A proline, set in a helix between an arginine and a phenylalanine, was the landmark of this site. It belonged to a polymerase nucleotidyl transferase domain-containing protein from Candidatus Gottesmanbacteria, our target.

The target sequence was: MRDIQEEAKLLAAKIVNYCRPQKIILFGSVARNEKDNDSDIDFLIVKESEKKRPFRIKEVFEALRGVERNYPLDVIVYTPSELEKRLFLGDYFIKRILTEGKVIYGQE

The starting design, an 85-residue minibinder, was: QNFFEKEIYDFLEDFESKEDIIDFITDFLASNGLSKELIEQFKEKAKKMSPQRLEELIAKMMKLQSYRPMSEKELEEIVKEFLEN

Every structure and outcome here came from computer prediction, with no assay behind it. That proline was the target's P54, and each trial was compared with the best design so far, the parent.

The first trial combined E7→P and F11→Q in the binder's first helix. E7 had touched the target's I76 and F93 and hydrogen-bonded to Y78, while F11 had rested on R53, P54 and I57. The modelled interface held about level, and the parent stayed. Proline made no steady contact and glutamine kept R53 and P54, suggesting that neither original side chain was indispensable.

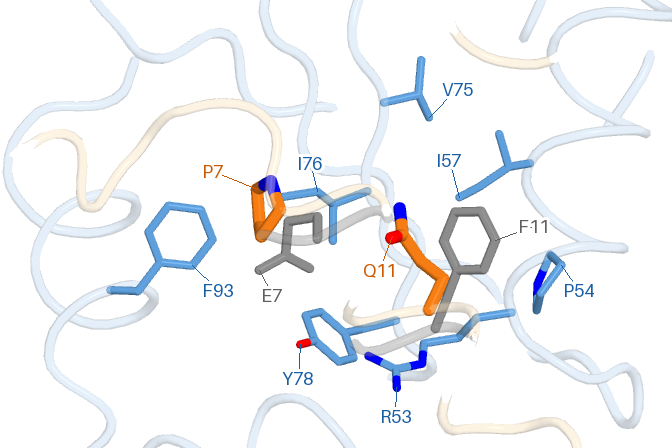
E7→P and F11→Q near target R53, P54 and I76, with old side chains gray, new ones orange and target residues blue. Each close-up shows one of several predicted models, with close polar atoms joined by dashes; the description keeps to bonds found in a majority of the models.

Next came D20→Q with S66→D. The binder's D20 had formed a salt bridge with the target's K52, and S66 had hydrogen-bonded to R69, L73 and D74. The predicted loss was large, with no reliable placement of the binder. Removing the salt bridge or putting an acid beside the target's D74 could each have been responsible.

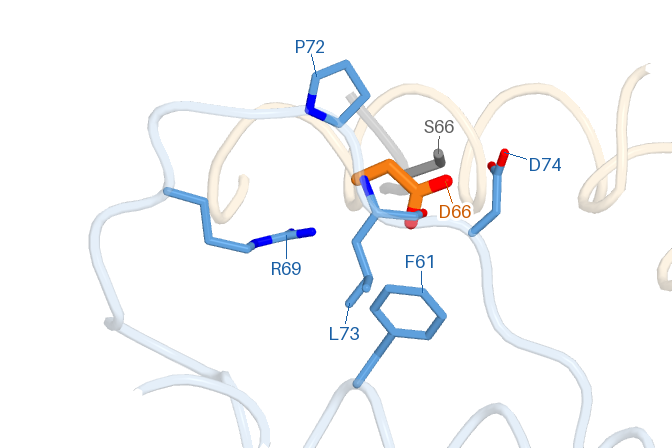
S66→D beside target R69, L73 and D74.

In the third trial, F24→V replaced a ring in the binder's second helix that had covered the target's P54, F55 and K58. The modelled interface deteriorated sharply, leaving the binder's position uncertain. Valine was probably too short to span that patch.

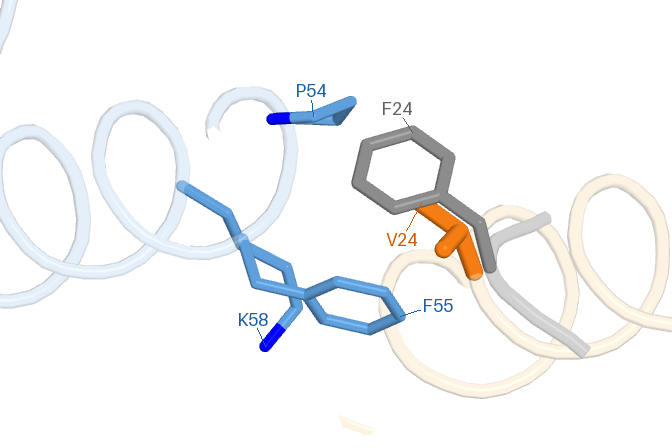
F24→V, overlaid on the parent's pose, with target P54, F55 and K58.

E7→D shortened the binder's acid that had reached the target's I76, Y78 and F93. This gave a predicted loss. Aspartate retained only I76, and the binder's R68 and P69 let go of the target's R69. Shorter reach alone was an incomplete explanation, since proline had been tolerated here alongside F11→Q.

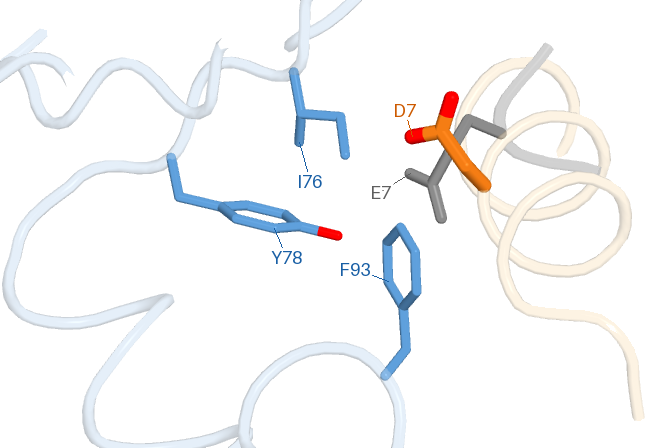
E7→D with target I76, Y78 and F93.

Trial five paired E7→F, at that same position facing the target's I76, with D14→E. The binder's D14 had lain against K52, R53 and P54, forming a salt bridge with R53. The modelled interface improved, and this became the parent. Phenylalanine settled on the target's F27, D74, V75 and I76, while glutamate preserved the aspartate's contacts. A ring plausibly suited these largely nonpolar strand residues, although the two replacements shared the credit.

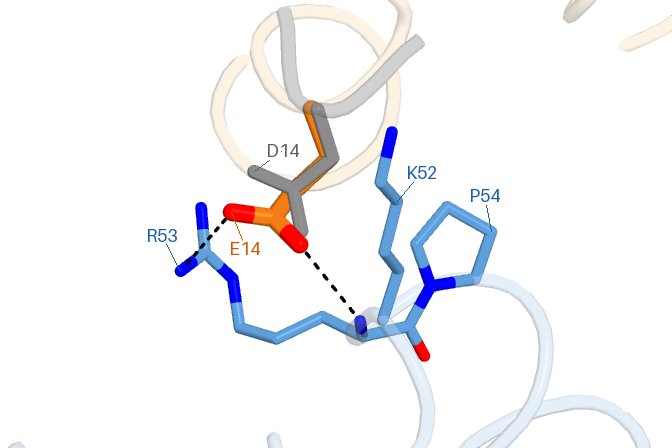
D14→E with target K52, R53 and P54.

We then come to S31→V, where the binder's serine had hydrogen-bonded to the target's K58. A large predicted loss followed, and no dependable pose emerged. Valine had no hydroxyl to offer the lysine, and its branching may also have strained the helix.

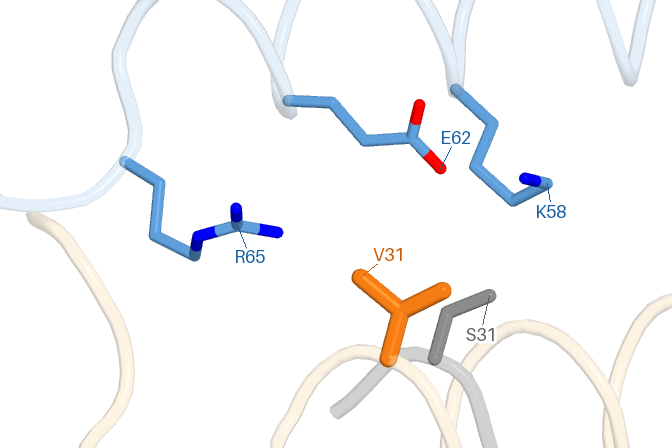
S31→V near target K58, E62 and R65.

F28→I exchanged another binder residue that had leaned on the target's K58. Here the modelled interface deteriorated greatly. Isoleucine still touched K58, though the binder's E14 lost a hydrogen bond to the backbone of R53. A flat ring may have fitted the lysine's hydrocarbon stem better, but the contacts hardly explained so large a drop.

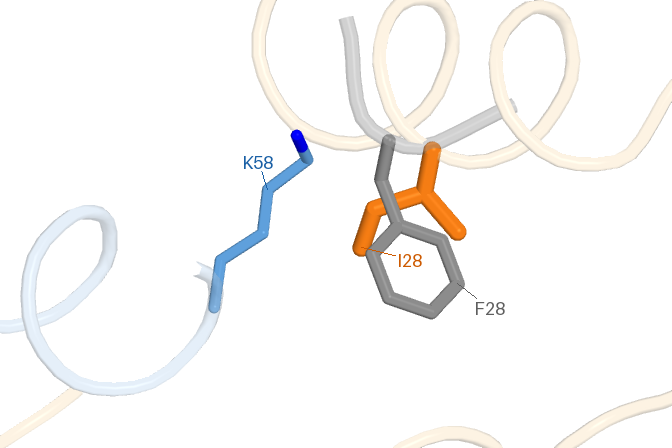
F28→I against target K58.

In trial eight, F15→L altered a binder loop residue that had touched the target's P54. The result was a predicted gain, and leucine was carried forward. It touched the same proline, so the contacts offered no explanation; perhaps a smaller nonpolar group fitted more comfortably.

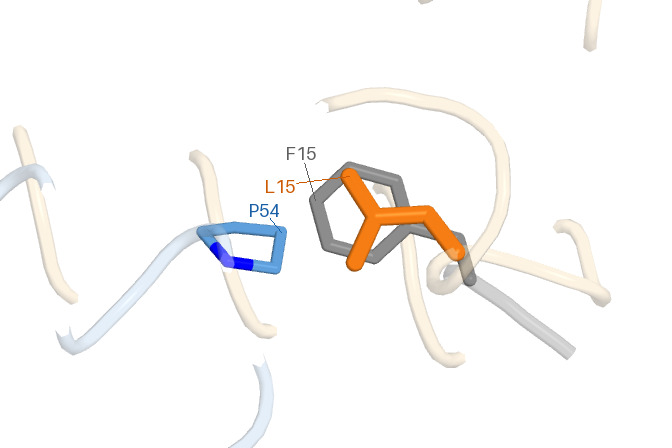
F15→L against target P54.

M62→F changed a methionine in the binder's fourth helix that had no steady target contact in this parent. The modelled interface deteriorated badly. The ring reached the target's P54 and I57, but the binder's F7 lost F27, D42 and D74. Added bulk in one place apparently disturbed packing in another.

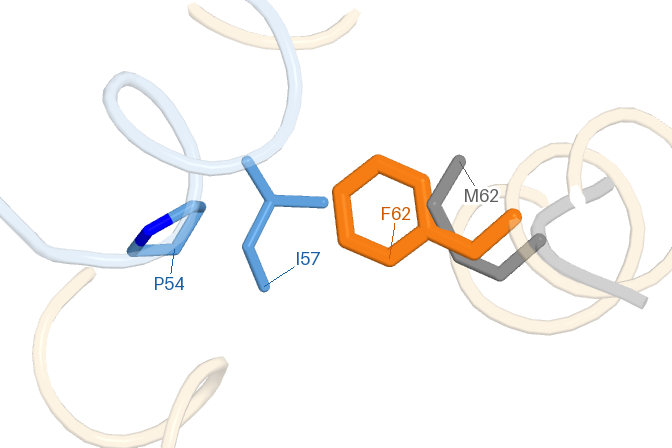
M62→F with target P54 and I57.

Trial ten, L15→K, returned to the binder's leucine resting on the target's P54. It brought a steep predicted loss, with no trustworthy pose. A positive charge was probably ill suited to a nonpolar contact so close to the target's K52 and R53.

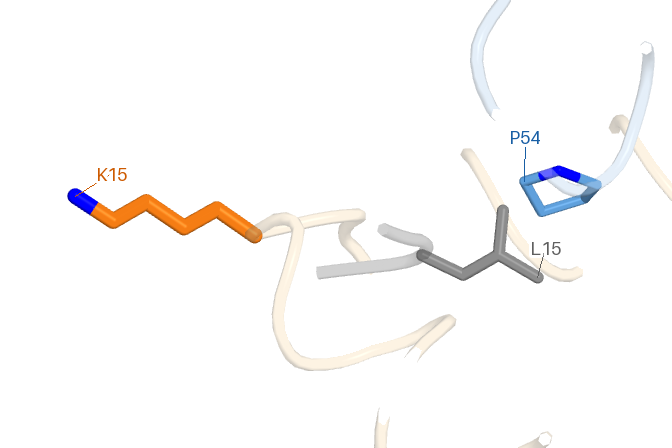
L15→K, overlaid on the parent's pose, with target P54.

F3→W enlarged the binder's ring that had sat on the target's F27, G28 and F93. Under this replacement the modelled interface deteriorated markedly. Tryptophan touched F27, D42, D74, I76 and F93, while the binder's F7 lost D42. The wider footprint did not account for the loss, though crowding was a possibility.

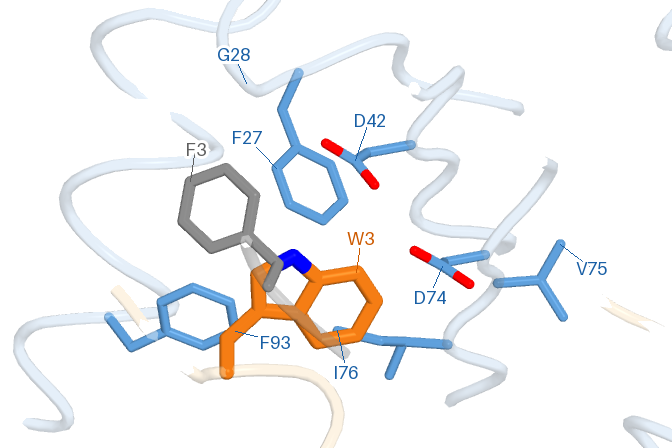
F3→W among target F27, D42, D74, I76 and F93.

The twelfth trial was F11→S, at a binder ring that by then touched the target's P54 and I57. A predicted gain made this the new parent. Serine hydrogen-bonded to R53 and lay against both R53 and P54, while the binder's F4 gained the target's D74 and V75. A small polar group may have suited the arginine and let the helix resettle.

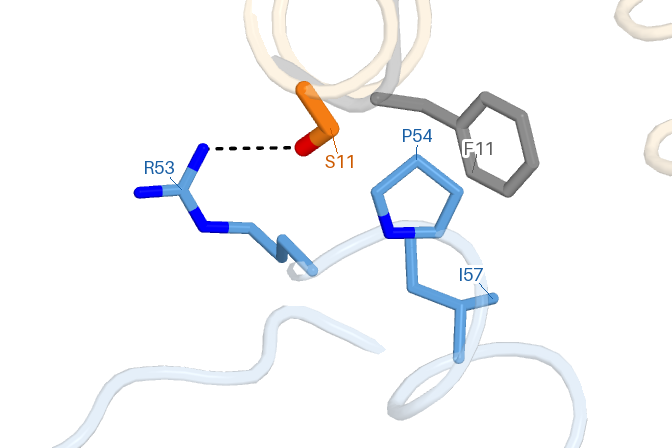
F11→S with target R53, P54 and I57.

Q1→S and Q65→L were then tried together. The binder's Q1 had hydrogen-bonded to the target's D40, and Q65 had touched F61, with a backbone hydrogen bond to R69. The modelled interface improved, and both were kept. S1 hydrogen-bonded to D40 and D74, L65 retained the glutamine's contacts, and the binder's F3 gained F27, D42 and D74. Either a better anchored terminus or a greasier partner for F61 could have helped.

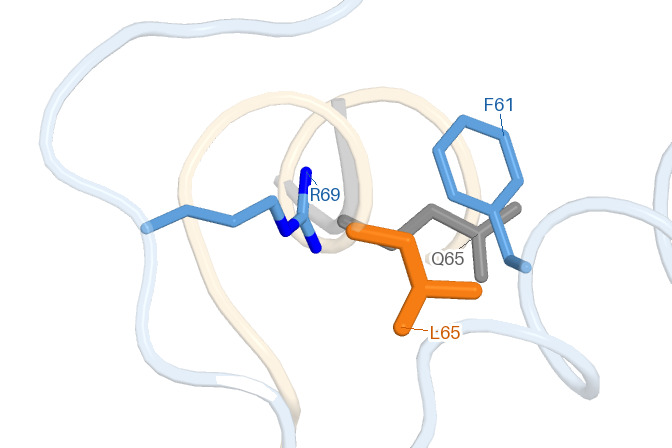
Q65→L with target F61 and R69.

Trial fourteen combined S11→N and E14→R. Both binder residues had hydrogen-bonded to the target's R53, and E14 had also formed a salt bridge with it. The predicted loss was severe, and the binder had no convincing placement. Reversing the charge beside K52 and R53 was the likelier cause, but asparagine could not be cleared.

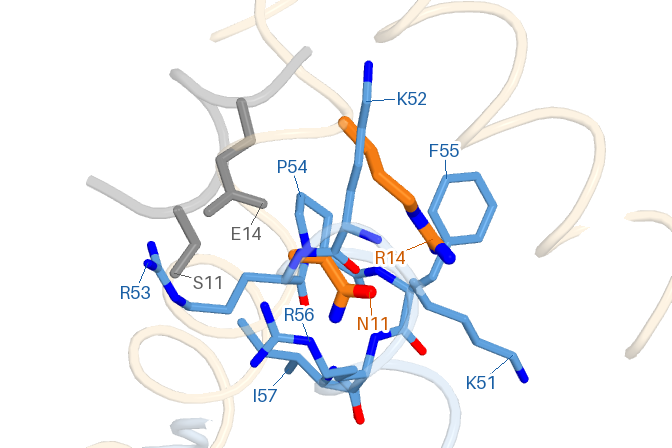
S11→N and E14→R, overlaid on the parent's pose, near target K52, R53 and P54.

F3→L came with E14→N. The binder's F3 had covered the target's F27, D42, D74, I76 and F93, while E14 had paired with R53. The modelled interface deteriorated substantially. Leucine held only F93, asparagine kept the backbone hydrogen bonds without the salt bridge, and the binder's F7 shifted off R53, I57 and V77. Lost packing and lost charge were both plausible causes.

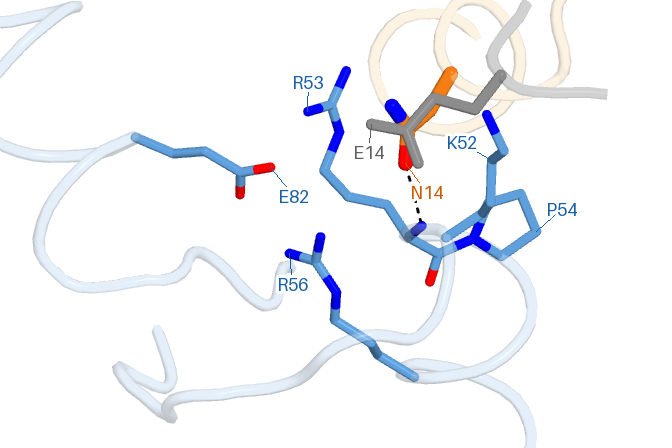
E14→N near target K52, R53 and E82.

D20→E lengthened the binder's acid that had paired with the target's K52. The modelled interface was essentially unchanged, so the parent stood. Glutamate maintained the salt bridge, suggesting that the flexible lysine could accommodate either length.

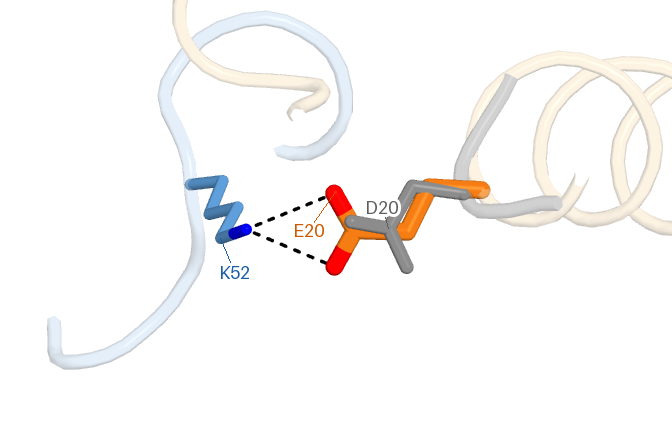
D20→E with target K52.

Trial seventeen joined D20→E, again opposite the target's K52, to P69→S, where the binder's proline had touched the target's G66. There was no appreciable predicted gain or loss, and neither replacement was kept. The salt bridge persisted, and serine hydrogen-bonded to the backbone of L64 and G66. Such bonds at the rim may merely have replaced bonds to water.

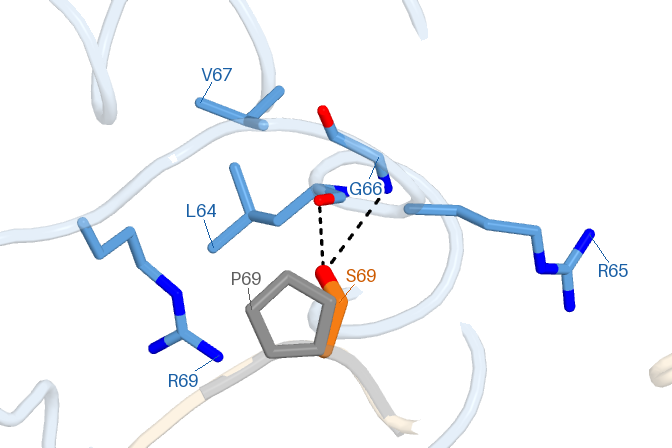
P69→S near target L64 and G66.

The best design overall was therefore the one from trial thirteen, carrying Q1→S, E7→F, F11→S, D14→E, F15→L and Q65→L. It showed a large predicted gain over the start, with a confidently modelled interface.

Its sequence was: SNFFEKFIYDSLEELESKEDIIDFITDFLASNGLSKELIEQFKEKAKKMSPQRLEELIAKMMKLLSYRPMSEKELEEIVKEFLEN

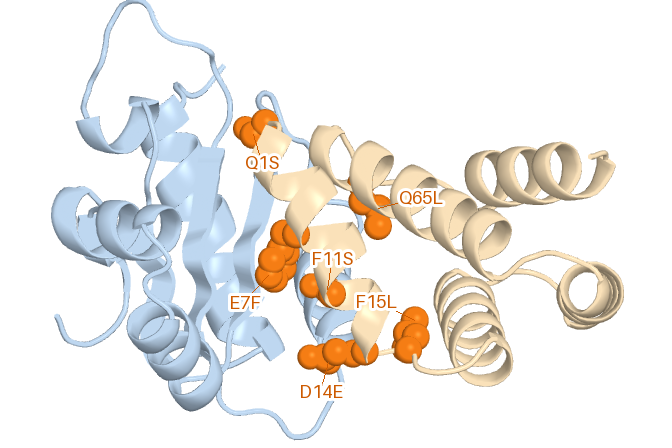
The final complex, with the target pale blue, the binder pale orange and the changed side chains as orange spheres.

So what did this target want? The predictions favored phenylalanine at binder positions 3 and 7, over the target's strand surface around I76, and at 24 and 28, against the helix bearing P54 and K58. Near P54 they favored leucine at binder position 15, serine at 11 and the flexible methionine at 62. The target's basic residues were matched by acids at binder positions 14, 20 and 27, facing R53, K52 and K58 respectively, and by S31, which also met K58. The binder's S1 and S66 hydrogen-bonded to the target's D74, and its L65 lay on F61, although the support for these, as for positions 7 and 14, came from paired replacements.

The predictions argued against trading the rings at binder positions 24 and 28 for short branched side chains, adding bulk at 3 or 62, removing the hydroxyl at 31, and bringing positive charge near the target's K52 and R53. Extra contacts alone were no guarantee of a better modelled interface: each side chain had to suit its patch in size and charge.